User: A phenylalanine sits on a helix near the start of my target, a four helix bundle protein from a Deltaproteobacteria bacterium. How does this nanobody meet it?

Target sequence: MIKGFIAYDLALELHHKAEALELKHHVKDQLTRATLSVALNLAEGSGKPSHPEKRRFYAIAFGSIREVQAIFQLMRIQDKKLIDKADHVAACLYRLVYKPAA

Starting nanobody: QVQLVETGGGLVQAGGSLRLSCAASGNISNILAMGWFRQAPGKQRELVAAITRLEITKYADSVKGRFTISRDNTKGSVYLQMNSLKPEDTAVYYCAAQTEDDYDDEFVYWGRGTQVTVSS

Backbone model:
Amino acid sequence: MIKGFIAYDLALELHHKAEALELKHHVKDQLTRATLSVALNLAEGSGKPSHPEKRRFYAIAFGSIREVQAIFQLMRIQDKKLIDKADHVAACLYRLVYKPAA
Amino acid sequence: QVQLVETGGGLVQAGGSLRLSCAASGNISNILAMGWFRQAPGKQRELVAAITRLEITKYADSVKGRFTISRDNTKGSVYLQMNSLKPEDTAVYYCAAQTEDDYDDEFVYWGRGTQVTVSS
Repeated sequence: MIKGFIAYDLALELHHKAEALELKHHVKDQLTRATLSVALNLAEGSGKPSHPEKRRFYAIAFGSIREVQAIFQLMRIQDKKLIDKADHVAACLYRLVYKPAA
Repeated sequence: QVQLVETGGGLVQAGGSLRLSCAASGNISNILAMGWFRQAPGKQRELVAAITRLEITKYADSVKGRFTISRDNTKGSVYLQMNSLKPEDTAVYYCAAQTEDDYDDEFVYWGRGTQVTVSS
């Protein structure tokens, strides 16, 4: 019934934590664009009336969370809580894209 | 682990108000969302209202405009202000929580419930 309710909350928290990371400017810019894209596409999808319309935006967000995860791997981020938060967001998005409520 | 305790239920006349409180204890910093569900006799449990750690809210259509959920994250408390009560609101009201340990988007922790009865 409230699938995806916490996903936006987690995505916002992820974005704020990404903004606080000490990274080279171009990497941080790319990372924060990706984390912002996750949150904004979740918000836009949640406002759509039909599942096909929602799914379009949730799929974009899912691509963006995969980019976040890739950047974490490339930069060898070792903050386990941060990595786990991204993994949690990805799990929420996977269900929103591929396993919609009945 | 999180434990939830509801208070504030009771008997009230139609058109009246009640305020439910839920206190969480245990690992409250791990709570991502809290909410209220209700179950009337012979009916399925339904969401009434929920609120996230960042204060994003959701309400059942049947209670919008009449009920307000709020929270105090520092105390792990959530509140449900119920105004303009109707006999249809009669149910056992349960506090529930989602935590960071549960990736399945489910409310896992539940209180024992508090009875709300709205008389004509």

Advisor: The target's Phe5 lies against binder Ala33, Ala50, Thr52 and Lys58. CDR2 follows that helix toward target Glu13, while CDR3 reaches another helix around target His88 and Arg95. All structures and binding outcomes here are computer predictions, not measurements. Numbering is sequential along each chain, not an antibody scheme. Replacements are always in the binder, and the residues they touch are the target's.

User: The first round tries Leu32Ile, Glu100Leu and Asp102Pro. Leu32 in CDR1 rests on Ile6 and Leu10. In CDR3, Glu100 pairs with Lys85 near the like-charged Glu13, and Asp102 grazes His88. What happens?

Advisor: The modelled interaction gets much weaker, with no reliable pose. A lost salt bridge or a loop stiffened by proline could be responsible, but the replacements can't be separated.

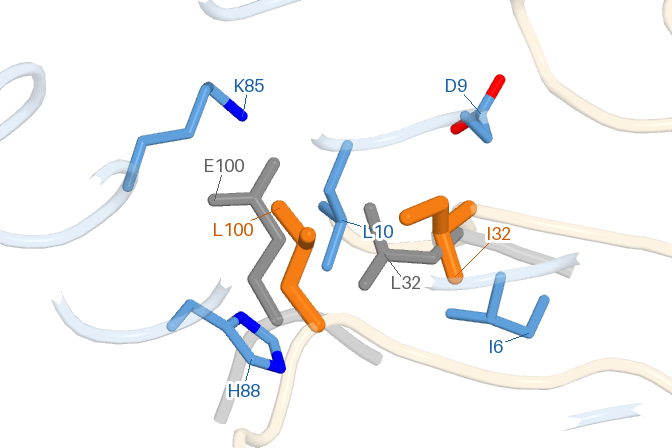
Leu32Ile and Glu100Leu near target Ile6, Leu10 and Lys85, with old side chains gray, new ones orange and target residues blue. The close-ups each come from a single predicted structure, whose polar contacts are dashed; the text follows the consensus of the predictions, so the two can differ.

User: What about Ala33Pro, Ala50His and Glu100Thr? Both alanines touch Phe5, and Glu100 pairs with Lys85.

Advisor: Again the modelled interaction is far weaker, and no dependable pose emerges. Histidine may crowd Phe5, or proline may distort the backbone.

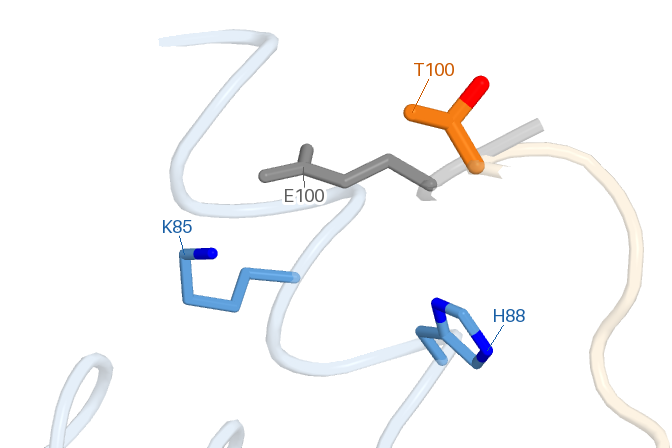
Glu100Thr overlaid on the earlier pose, near target Lys85 and His88.

User: And Glu55Arg, Asp101Asn and Asp105Gly? Only Asp105, in CDR3, has steady contacts: a hydrogen bond to Gly4's backbone and a salt bridge with Arg95.

Advisor: The modelled interaction is essentially unchanged, so the starting design remains the current lead. Gly105 merely brushes Ile2 and Lys3, and Arg55 and Asn101 find no lasting partner. The aspartate's polar bonds appear dispensable.

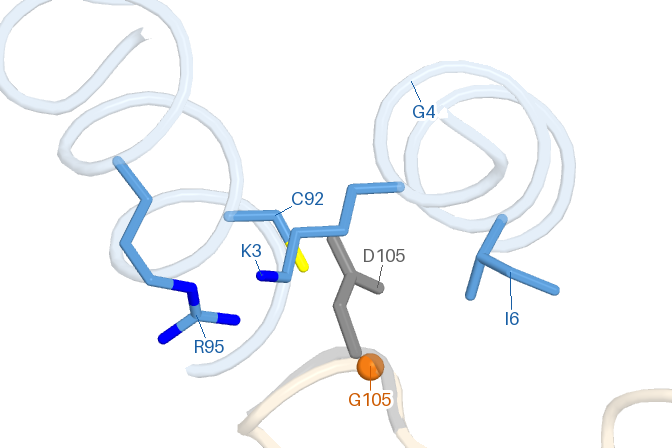
Asp105Gly near target Lys3, Gly4 and Arg95.

User: Suppose we combine Leu32Phe, Ala33Leu and Asp105Val, changing the contacts with Ile6 and Leu10, with Phe5, and with Gly4 and Arg95.

Advisor: That weakens the modelled interaction sharply and leaves the pose uncertain. Enlarging neighbouring CDR1 residues may push the helix away, though valine could also contribute.

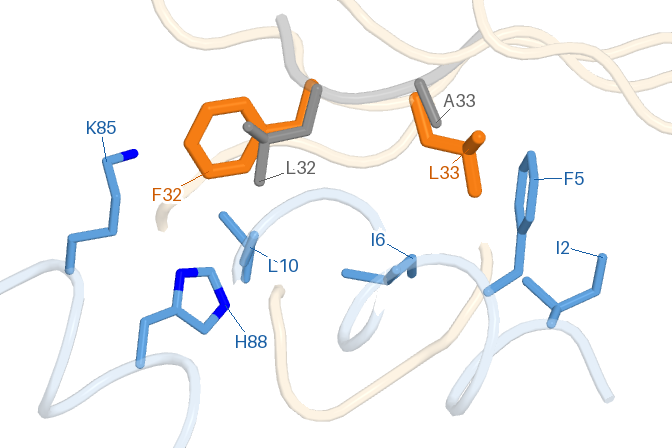
Leu32Phe and Ala33Leu near target Phe5, Ile6 and Leu10.

User: How do Leu32Val, Leu54Phe and Asp102Ser fare? Leu32 meets Ile6 and Leu10, and Asp102 skims His88. Leu54 in CDR2 lies on Asp9, Leu12 and Glu13, its backbone hydrogen-bonded to Asp9.

Advisor: A much weaker modelled interaction results, with no convincing placement. Both leucines give way to other hydrophobic residues, so shape may matter as well as chemistry.

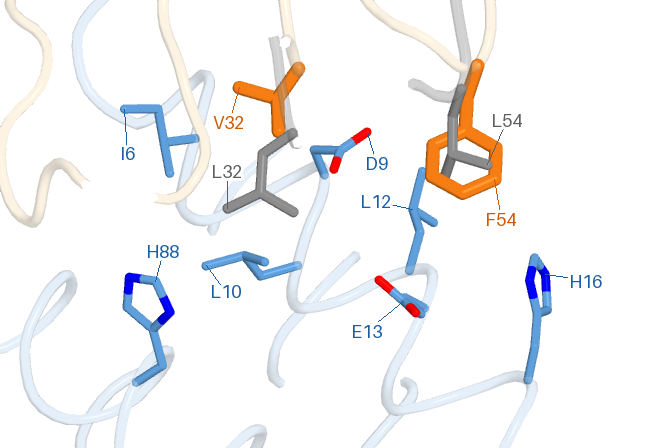
Leu54Phe and Leu32Val near target Ile6, Asp9 and Leu12.

User: What of Gln98Trp, Asp102His and Tyr103Asn in CDR3? Gln98 grazes Ile6, and Asp102 grazes His88. Tyr103 covers Asp87, His88 and Ala91, and hydrogen-bonds with Asp84 and Arg95.

Advisor: The modelled interaction weakens greatly, and the binder finds no clear position. Losing tyrosine's broad ring is a plausible cause, as is tryptophan's added bulk.

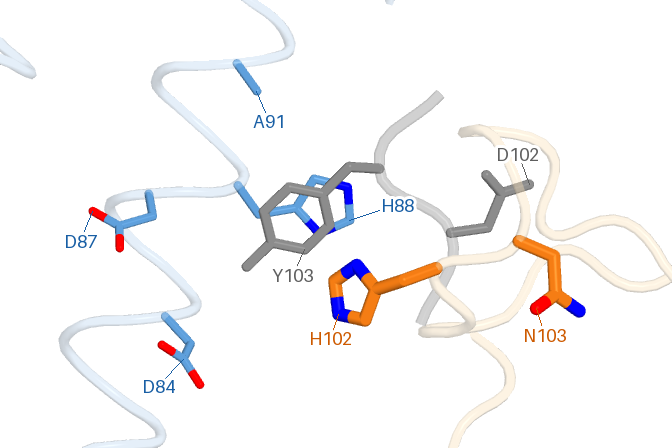
Tyr103Asn and Asp102His overlaid on the earlier pose, near target Asp87, His88 and Ala91.

User: And Leu54Lys alone, where leucine lies across Asp9, Leu12 and Glu13?

Advisor: It makes the modelled interaction far weaker, with no trustworthy pose. Lysine might seem suited to the nearby acids, but this spot probably needs leucine's compact, nonpolar surface against Leu12.

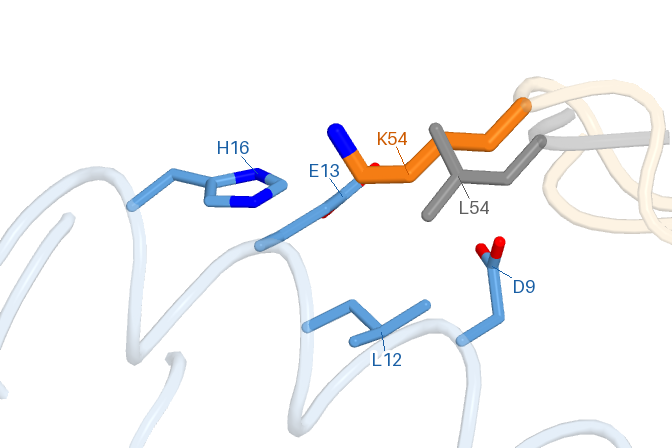
Leu54Lys near target Asp9, Leu12 and Glu13.

User: Now take Asn30Asp, Ile56Leu and Asp105Leu. Asn30 has no steady contact, Ile56 in CDR2 touches Tyr8, and Asp105 bonds with Gly4 and Arg95.

Advisor: The modelled interaction gets stronger, and this becomes the current lead. Leu105 nestles against Lys3, Ile6, Ala7 and Cys92, while binder Asp104 takes over the Arg95 salt bridge. Leu56 spans Phe5, Tyr8 and Asp9, and Asp30 stays free. Binder Ala33 shifts to Ile6, and Ala50 leaves Phe5. Filling a largely nonpolar patch between the helices probably helps, though no replacement can be credited alone.

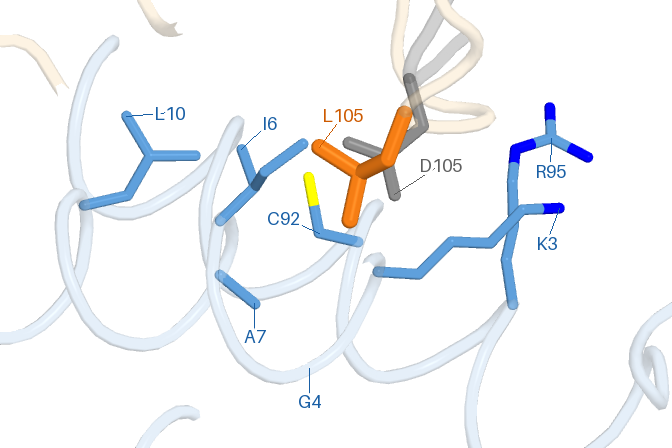
Asp105Leu near target Lys3, Ile6, Ala7 and Cys92.

User: What does Arg53Gly do? This CDR2 arginine forms a salt bridge with Glu13 but sits near the positive Lys85.

Advisor: The modelled interaction becomes much weaker, and the pose is no longer reliable. The salt bridge likely outweighs any repulsion, and glycine may also loosen the loop.

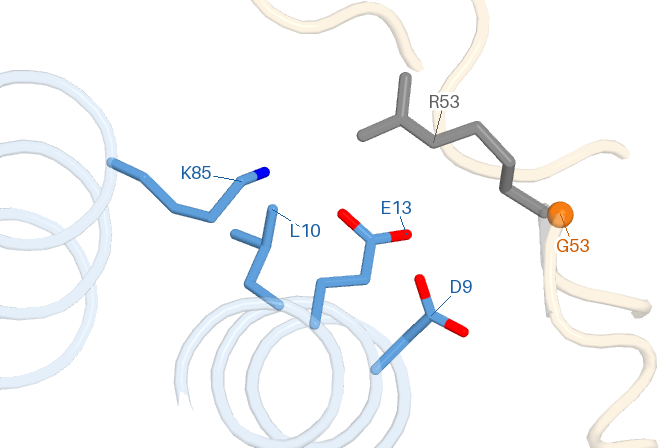
Arg53Gly overlaid on the earlier pose, near target Glu13 and Lys85.

User: How about Glu55Leu, at a CDR2 position with no steady contact?

Advisor: A stronger modelled interaction makes this the current lead. Leu55 has no lasting contact either, so the contacts don't explain the gain.

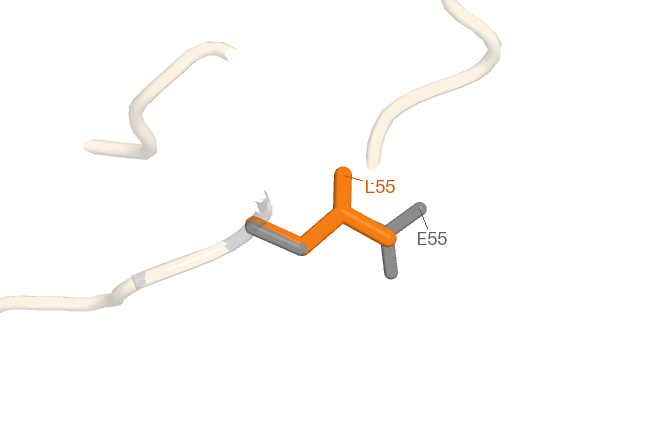
Glu55Leu, with no target residue close enough to draw.

User: Consider Thr52His, Thr57Gly and Glu100Val. In CDR2, Thr52 touches Phe5 and hydrogen-bonds to Asp9, and Thr57 brushes Phe5. Glu100 now lies on Leu10 and His88, still paired with Lys85.

Advisor: Together they weaken the modelled interaction severely, and no firm pose remains. Histidine may be too large for threonine's place, though the other replacements could matter too.

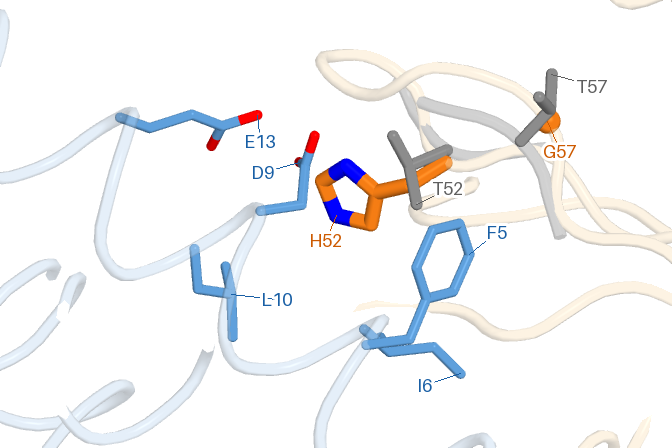
Thr52His and Thr57Gly overlaid on the earlier pose, near target Phe5 and Asp9.

User: And Tyr103Trp? The tyrosine now hydrogen-bonds to His88 and rests on His88, Ala91, Cys92 and Arg95.

Advisor: The modelled interaction gets weaker. Tryptophan keeps His88 and Ala91 and reaches Asp87, but loses Cys92, Arg95 and the hydrogen bond. The larger ring seems to fit this stretch of helix less well.

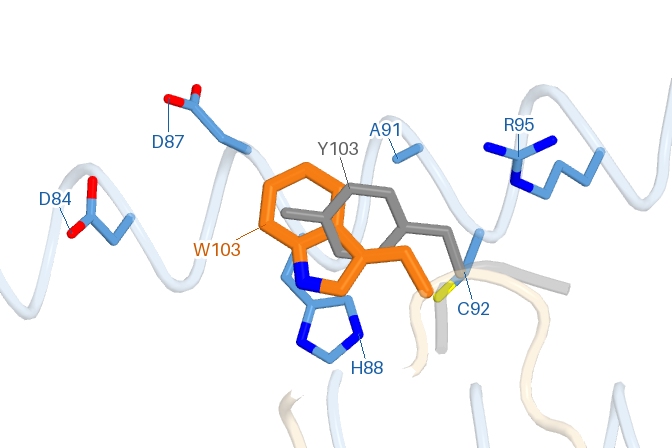
Tyr103Trp near target His88, Ala91, Cys92 and Arg95.

User: What follows from Tyr103Gly, Asp104Glu and Leu105Phe? Tyr103 covers the patch around His88. Asp104 pairs with Arg95 and Lys99 and bonds through its backbone to Lys3. Leu105 touches Lys3, Ala7 and Cys92.

Advisor: The modelled interaction is much weaker. Gly103 makes no steady contact, Glu104 retains only the Arg95 salt bridge, and Phe105 only Cys92. CDR3 apparently loses much of its hold across the helices.

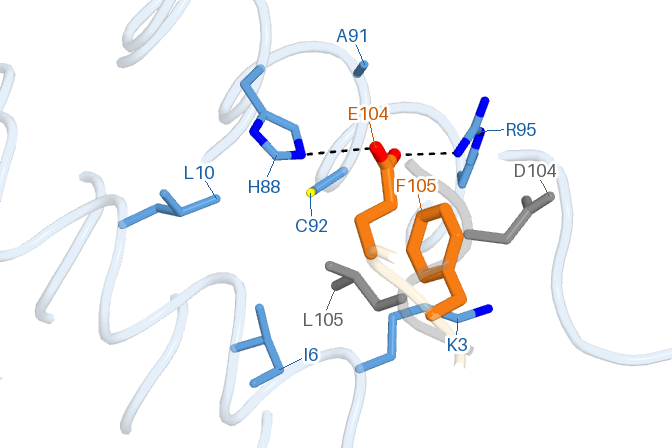
Leu105Phe and Asp104Glu near target Lys3, Cys92 and Arg95.

User: What about Thr52Arg, Thr57Gln and Asp104Lys? Both threonines are by Phe5, Thr52 bonds to Asp9, and Asp104 pairs with Arg95 and Lys99.

Advisor: These leave the modelled interaction far weaker and the placement unresolved. Lysine would face positive charges, and arginine may crowd the helix despite its attraction to Asp9.

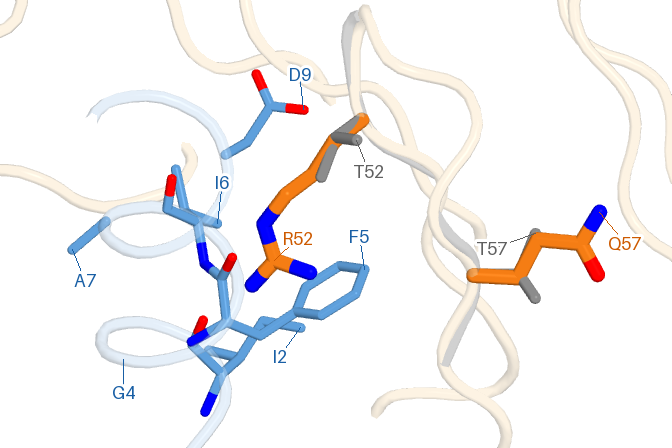
Thr52Arg and Thr57Gln overlaid on the earlier pose, near target Phe5 and Asp9.

User: And Thr52His, Tyr103Asp and Phe107Met? Thr52 meets Phe5 and Asp9, Tyr103 lies by His88, and Phe107 in CDR3 touches Ile6.

Advisor: The modelled interaction weakens dramatically, without a credible pose. Disturbing the contacts on both helices at once may be the cause.

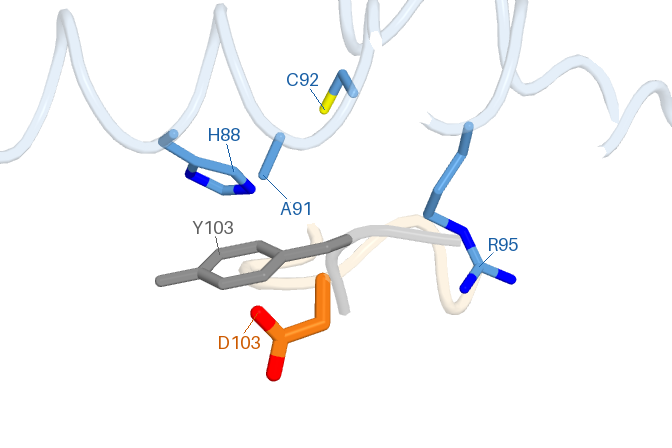
Tyr103Asp near target His88, Ala91 and Arg95.

User: How do Leu32Ile, Leu56Ile and Glu100Leu do? Leu32 touches Ile6, Asp9 and Leu10, and Leu56 touches Phe5, Tyr8 and Asp9. Glu100 meets Leu10, His88 and Lys85.

Advisor: Much weaker is the verdict on the modelled interaction, and the pose is uncertain. Ile56 was tolerated at the start, so suspicion falls on the other replacements, both also present in the first round.

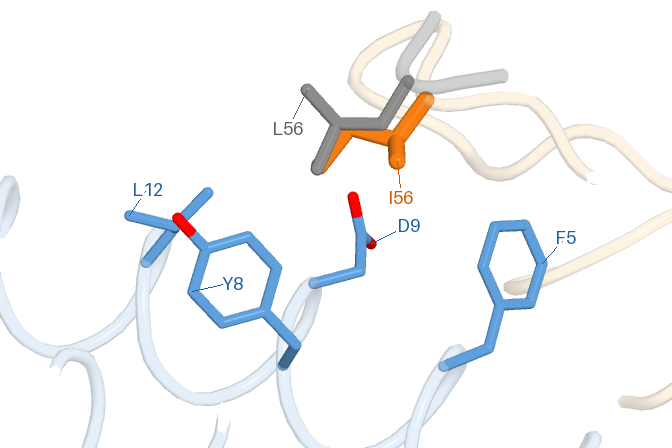
Leu56Ile near target Phe5, Tyr8 and Asp9.

User: What about Gln98Thr, Thr99Asp and Glu100Asp? Gln98 rests on Ile6, and Thr99 has no steady partner. Glu100 touches Leu10 and His88 and pairs with Lys85, close to Glu13.

Advisor: The modelled interaction strengthens, giving a new current lead. Thr98 only grazes Ile6, and Asp99 stays free. Asp100 rests on His88 and hydrogen-bonds to it through its backbone, leaving both Lys85 and Glu13. Relief from Glu13's like charge may help, but it can't be the whole story, since the uncharged replacements here all came in weaker designs.

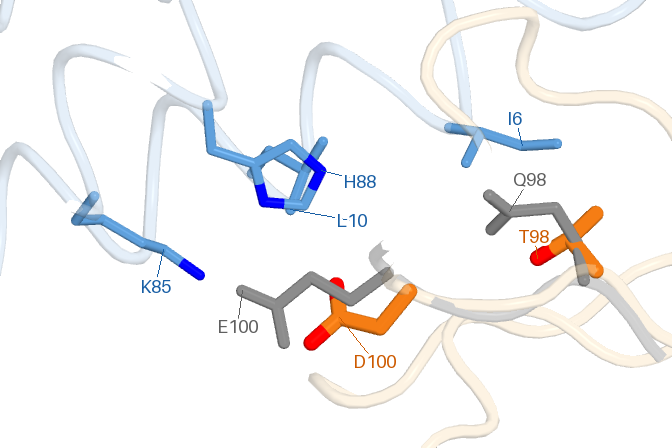
Glu100Asp and Gln98Thr near target Ile6, Lys85 and His88.

User: Which design is best overall?

Advisor: That one, with a confidently predicted interface and a far stronger modelled interaction than the start. It carries Asn30Asp, Glu55Leu, Ile56Leu, Gln98Thr, Thr99Asp, Glu100Asp and Asp105Leu.

Final nanobody: QVQLVETGGGLVQAGGSLRLSCAASGNISDILAMGWFRQAPGKQRELVAAITRLLLTKYADSVKGRFTISRDNTKGSVYLQMNSLKPEDTAVYYCAATDDDDYDLEFVYWGRGTQVTVSS

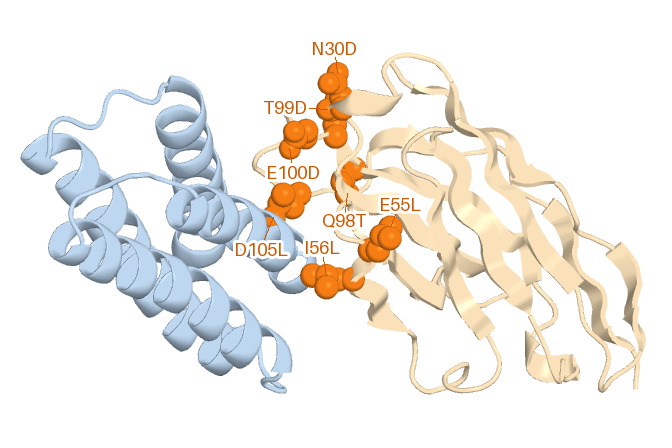
The final complex, with the target pale blue, the binder pale orange and side chains that differ from the start as orange spheres.

User: So what does this target want from a binder?

Advisor: The predictions favor closely fitted nonpolar side chains along the target's first helix: binder Leu32 on Ile6 and Leu10, Leu54 on Leu12, and Leu56 on Phe5 and Tyr8. Beside them, a small polar Thr52 bonds to target Asp9, and a positive Arg53 pairs with target Glu13.

In CDR3, they favor Tyr103 across target His88, Ala91 and Cys92, an acidic Asp104 facing target Arg95, and a short Asp100 by target His88. Leu105 sits between the helices, and Phe107 covers target Ile2 and Ile6.

Single replacements argue most directly for keeping binder Arg53, Leu54 and Tyr103, and for leucine over glutamate at position 55. Combined replacements suggest, less firmly, avoiding extra bulk at binder positions 33, 50 and 52, reshaping Leu32, removing the acid at 100, or putting a positive charge at 104.